# Side-chain changes in a nanobody against an RNA-binding protein

The target was an RNA-binding protein from unclassified Candidatus Omnitrophota.

Target sequence: MPIIIDGWNLIRSGESDIDDIEEESIESAKKLISYLKTFQETHKDAITVVFDSSREYLDLNHDNNTALSVVPARNADEYIKKYVDEIPERQRRNLRVVSSDNDIYYYAKKSYAAPIKSEEFWHKLKFKPNRHNKLKP

Starting nanobody, numbered sequentially: QVQLVESGGGLVQAGGSLRLSCAASGIKGPIDNEAWYRQDPGKQRALVARIFPFDVQNYDDSVKGRFTISRDNAKNTVHLQMNSLKPEDTAVYYCNAPLFGGISAYWGQGTQVTVSS

Predicted structure:
Amino acid sequence: MPIIIDGWNLIRSGESDIDDIEEESIESAKKLISYLKTFQETHKDAITVVFDSSREYLDLNHDNNTALSVVPARNADEYIKKYVDEIPERQRRNLRVVSSDNDIYYYAKKSYAAPIKSEEFWHKLKFKPNRHNKLKP
Amino acid sequence: QVQLVESGGGLVQAGGSLRLSCAASGIKGPIDNEAWYRQDPGKQRALVARIFPFDVQNYDDSVKGRFTISRDNAKNTVHLQMNSLKPEDTAVYYCNAPLFGGISAYWGQGTQVTVSS
């Protein structure tokens, strides 16, 4: 099931596990990518994460494993809304849209996609199935 | 099944131009991104250019201003316009296309670009 993520919104959300003091840094983006790759070890989901940035994130897309796409967009809100719009309506129910920004969240909802609050998605990223070890992420 | 067929490579003099094409078939739904990679002998493939949905483009610094990636959605074809070619651009160029909703990525078989002095 495809997932599209509002990158900076997820990083700065209240349940975020990223303690980077430099907001919207390449290092915080790399840390989020690490969480997403770990999530994909147990979830066969294609992920697109969109960062509202003028920076290029070539290093984040350099490997040959393409189940995770990192998009440097000028306007992440606009990019995500267009992405939803381009999916045929009957297929949108399979698209999960991760953001706690109300504009994106309710846009996805009214478009019959499956919006997820960023805080809720962090609970999924932190979950460690089949591990009873209390050691941390 | 997804197939990627590259074309447009060849031998060209420095300062010349080539246009690479990657025709894709079997792709369903939106395409997350498509890319051109290059491979030098004995090295790993390196990203040259990537195009995301809605014409968002990204380039390796060594080709900015000289190469342009574009997509023809009607033909499911991605192009790399290579201008002001240098001998250092000599490599095998590969097309890459991940699939929307899938975890697989597909590669073409590569096309040789040779730039002579």

All structures and outcomes described here were predicted by computation, and none was measured.

1. Following F54→S, the target was predicted to be bound less well than by the starting design. In CDR2, F54 had rested against Y79, K82, Y83 and E86, which line one face of a target helix. The serine variant could not be placed reliably, but its short, polar side chain presumably could not cover that surface.

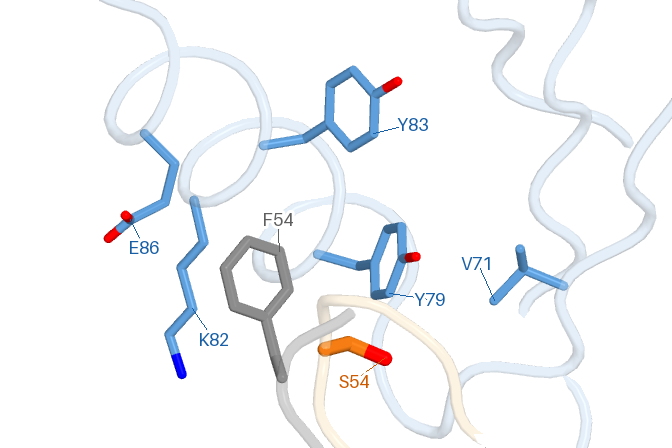
F54→S laid onto the earlier design's pose, with the old side chain gray, the new one orange, and target residues V71, Y79, K82, Y83 and E86 blue. Here and below, any dashes link polar atoms that lie close in one sampled model; the text counts only contacts that most of the models share.

2. F54→T left the nanobody a weaker predicted binder than the starting design. Again, no dependable binding geometry emerged. Threonine offers one more methyl group than serine, apparently still too little to replace a phenyl ring.

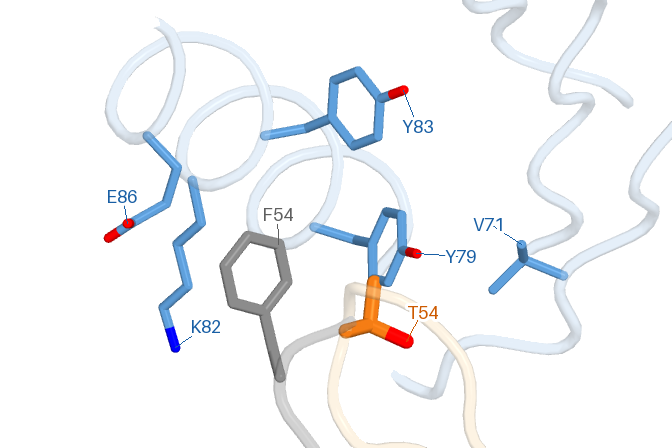
F54→T laid onto the earlier design's pose, beside target V71, Y79, K82, Y83 and E86.

3. Computed against the starting design, G102→E in CDR3 was positive for binding and was carried forward. Glycine and glutamate alike only grazed target A46, so direct contacts did not explain the gain. Elsewhere, binder V56 gained packing against target V71 and P72, while binder P98 lost its contact with target T66.

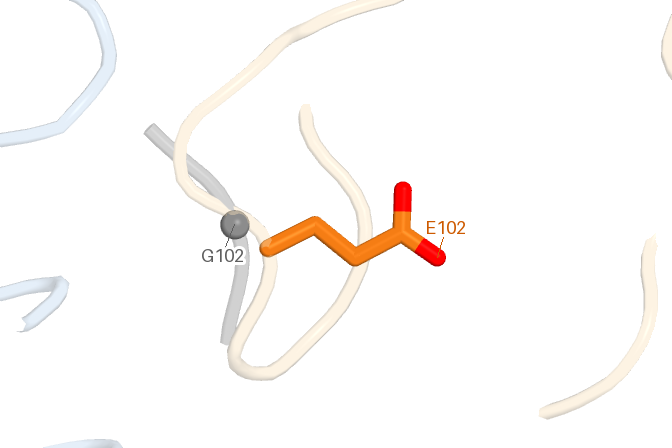
G102→E, with no target residue near enough to be drawn.

4. After P30→V in CDR1, the target was expected to be bound about as well as by the best design so far. Both residues lay against target P88, suggesting that either compact nonpolar side chain could serve at this loop. Proline was retained.

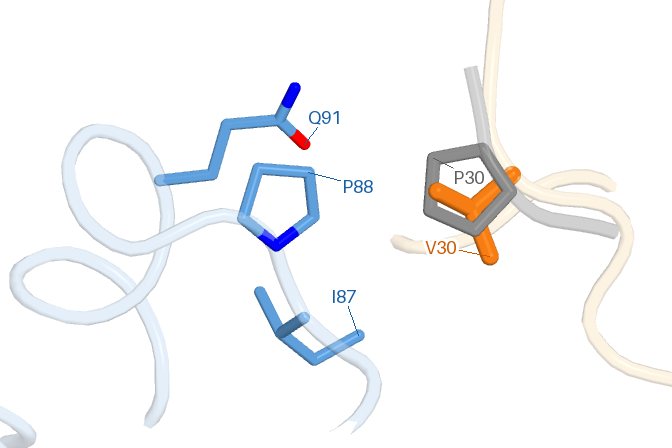
P30→V beside target I87, P88 and Q91.

5. I103→L in CDR3 made a roughly equal predicted binder and was not adopted. Isoleucine had touched target K44, and leucine reached D45 and A67 as well. Moving the branch point of the side chain thus spread its contacts without evident benefit.

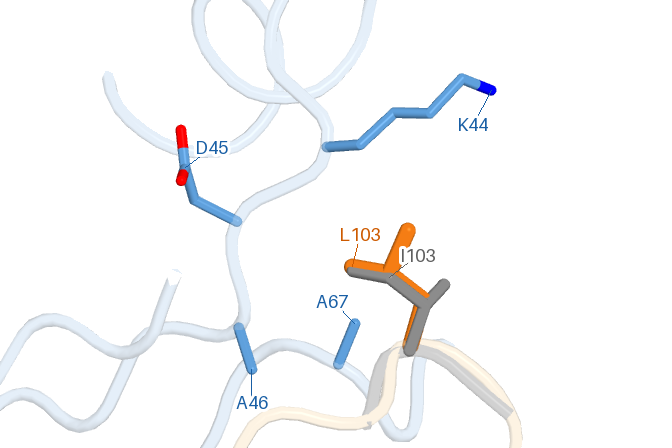
I103→L beside target K44, D45, A46 and A67.

6. Against the best design so far, the computed effect of F54→Y on binding was strongly negative. Phenylalanine had sat on the target helix, whereas the tyrosine variant had no trustworthy placement. Because the two differ only by a hydroxyl, the site may have lacked room or a hydrogen-bond partner at the ring's tip.

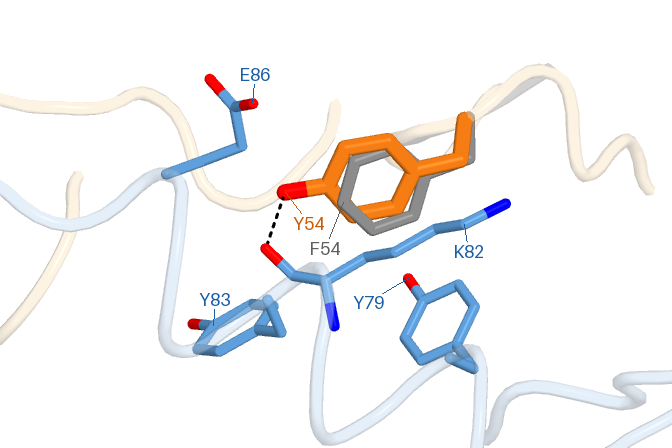
F54→Y beside target Y79, K82, Y83 and E86.

7. Following P98→K in CDR3, the target was predicted to be bound better, and the mutation joined E102 in the best design so far. Proline had made no persistent contact, but lysine hydrogen-bonded to target S69 and the backbone of target T66. Its reach and ability to donate hydrogen bonds probably suited this polar stretch. Binder P30 and I103 also gained contacts with target I87 and A46, respectively, while binder V56 lost target V71.

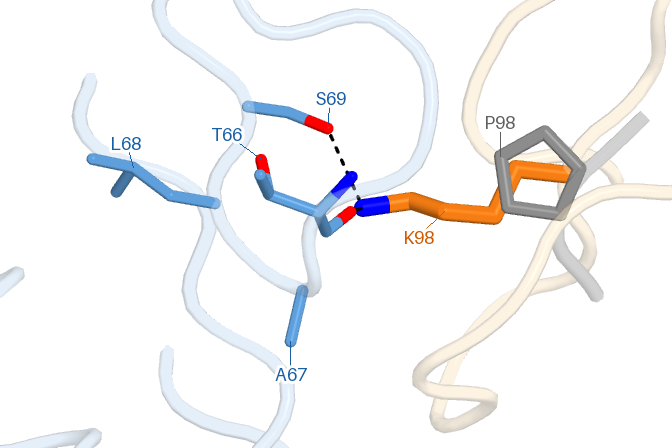
P98→K beside target T66, A67, L68 and S69.

8. F52→D in CDR2 left the nanobody a far weaker predicted binder. The ring had leaned on V71 in a target strand, whereas aspartate merely brushed target Y79. The nanobody shifted: its D32 exchanged a hydrogen bond with target Y83 for one with Y79, and its P30 left target I87 and P88 for E86. A small, charged group was probably a poor partner for the nonpolar patch.

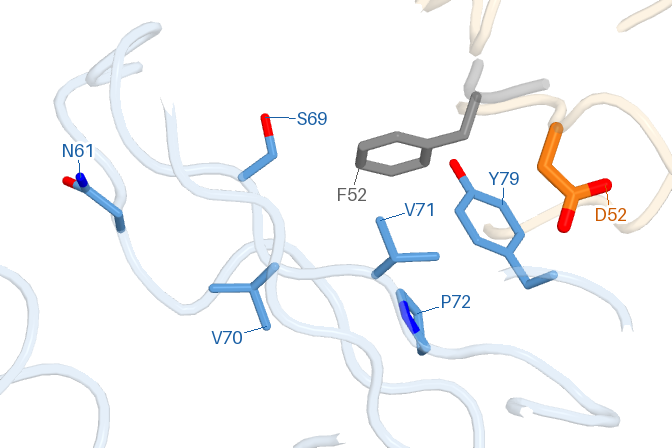
F52→D beside target N61, S69, V70, V71, P72 and Y79.

9. Computed against the best design so far, F54→N was strongly negative for binding. Asparagine kept the contact with target K82 but gave up Y79, Y83 and E86. New packing between binder F52 and target Y79 evidently did not make up for replacing the broad ring with a small amide.

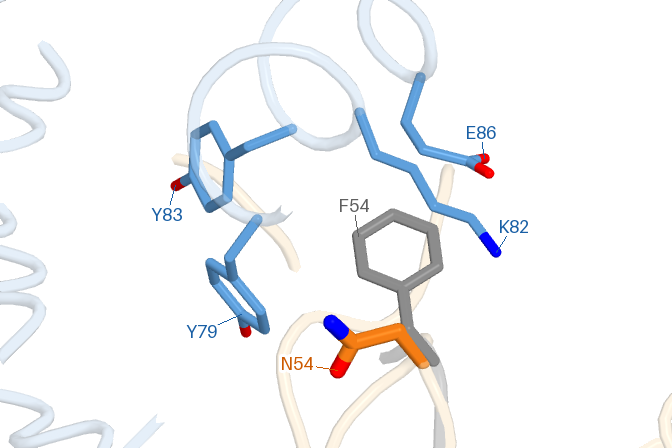
F54→N beside target Y79, K82, Y83 and E86.

10. With G101→W in CDR3, the target was expected to be bound less well. Glycine had lightly touched target P2 and A46, and tryptophan settled against Q91 instead. Meanwhile, binder P30 lost target I87 and P88, and binder I103 lost target A67. Accommodating the bulky indole may have disturbed both binder loops.

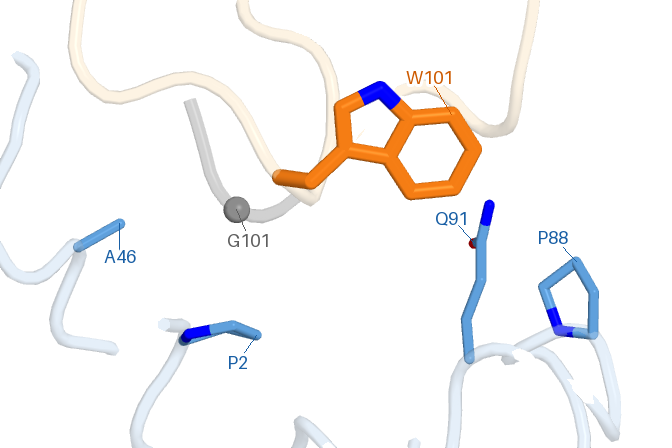
G101→W beside target P2, A46, P88 and Q91.

11. F54→E produced a weaker predicted binder than the best design so far. Of the ring's packing partners on the target helix, glutamate retained only K82, and it brought a negative charge close to target E86. Repulsion may have contributed, although the neutral replacements had also fared poorly, pointing to the loss of phenylalanine's fit as the shared cause.

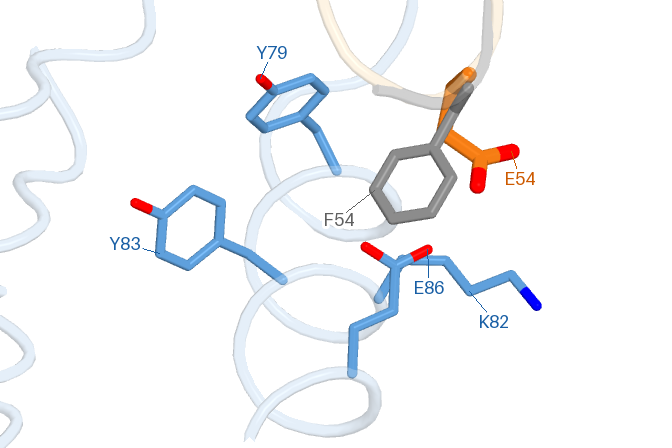
F54→E beside target Y79, K82, Y83 and E86.

12. The computed outcome of P53→S in CDR2 was essentially flat for binding, and proline stayed. Proline had only skimmed target Y79, and serine did the same with Y79 and E86. Neither small side chain appeared to engage the helix enough to matter.

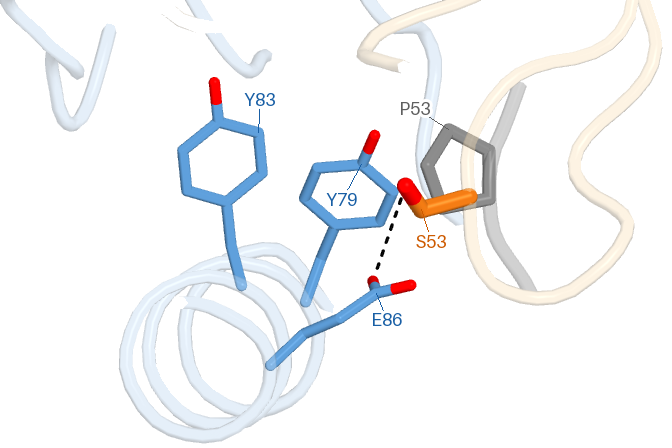
P53→S beside target Y79, Y83 and E86.

13. Following D32→W in CDR1, the target was predicted to be bound more weakly. Aspartate had hydrogen-bonded to target T48, S69 and Y83. Tryptophan packed against target P2, T48 and Y83 but kept a hydrogen bond only to T48, while binder P53 gained contact with Y83. This cluster of hydroxyl-bearing residues seemed better served by a carboxylate than by extra nonpolar surface.

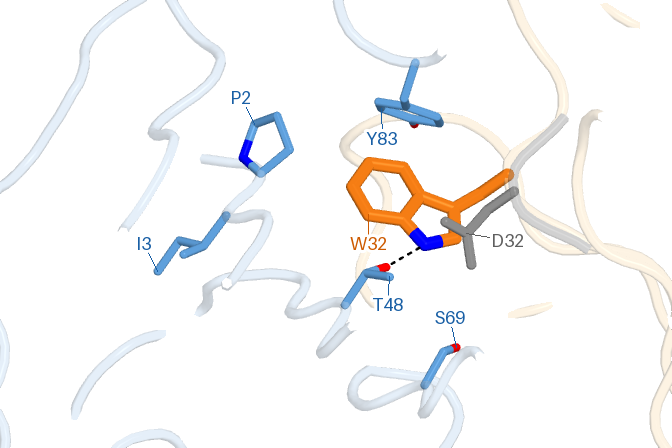
D32→W beside target P2, I3, T48, S69 and Y83.

14. F52→N left the nanobody a much weaker predicted binder. The packing against target V71 vanished, and asparagine found no lasting partner. CDR1 suffered too, losing the contact of P30 with target P88 and the hydrogen bonds from D32 and N33 to target Y83 and S69. Since neutral asparagine was costly as well as aspartate, the missing ring was a likelier cause than charge alone.

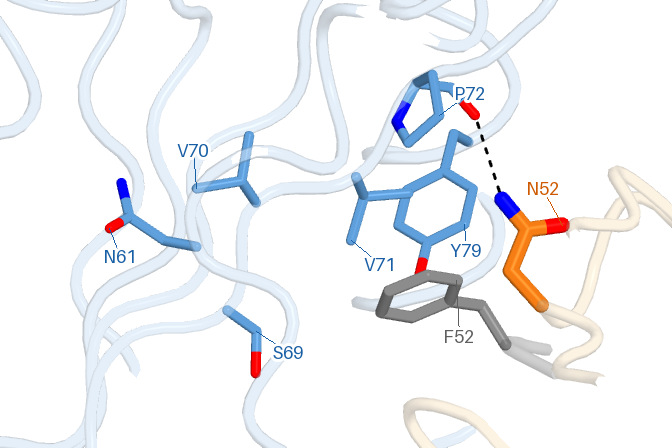
F52→N beside target N61, S69, V70, V71, P72 and Y79.

15. Computed against the best design so far, P53→L was positive for binding and was kept. Where proline had scarcely reached target Y79, leucine packed against Y79, Y83 and E86, its longer nonpolar side chain probably covering surface that proline and serine could not. Binder F52 also gained packing with target P72 and Y79, as did binder D32 with Y83, although binder I103 lost its packing against target A67.

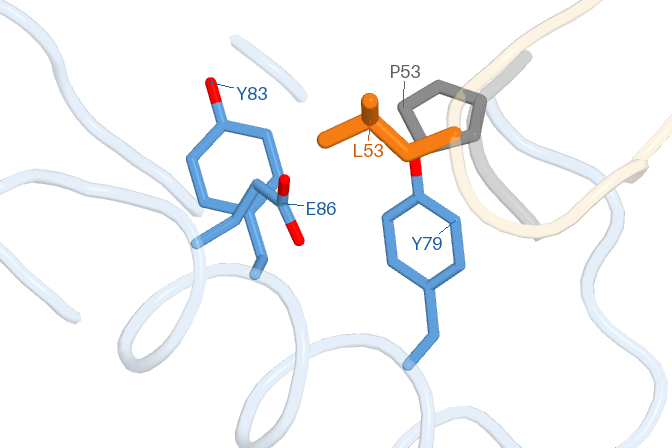
P53→L beside target Y79, Y83 and E86.

The best design overall carried P53→L, P98→K and G102→E. Its interface was modelled with confidence, and it was predicted to bind far better than the starting nanobody.

Final sequence: QVQLVESGGGLVQAGGSLRLSCAASGIKGPIDNEAWYRQDPGKQRALVARIFLFDVQNYDDSVKGRFTISRDNAKNTVHLQMNSLKPEDTAVYYCNAKLFGEISAYWGQGTQVTVSS

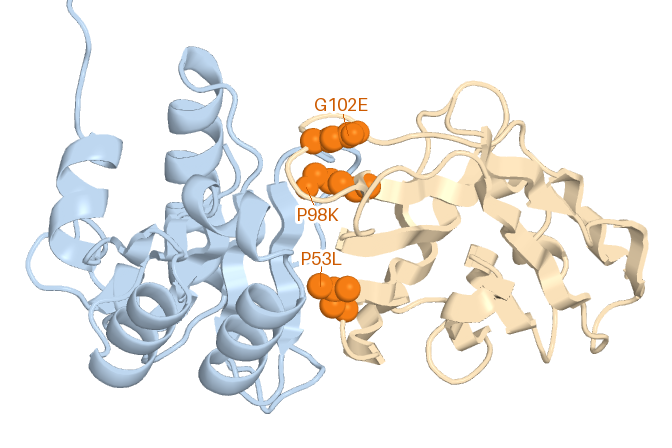
The whole final complex, with the target pale blue, the binder pale orange and the side chains that differ from the start as orange spheres.

Against this target, the predictions favored a nonpolar run in CDR2, with F52 on the target strand around V71, and L53 and F54 on the helix face from Y79 to E86. Alongside it, they favored hydrogen bonding from D32 and N33 to target Y83 and S69. In CDR3, lysine was preferred at 98, although in the final model it only packed against target T66, and glutamate at 102 helped for reasons the contacts left unclear. Binder F100, never varied, lay against target P2, Y83, I87 and L95.

Modest nonpolar exchanges were tolerated at binder positions 30 and 103. The predictions disfavored small polar or acidic residues at 52 and 54, even tyrosine at 54, and the bulk of tryptophan at 32 or 101.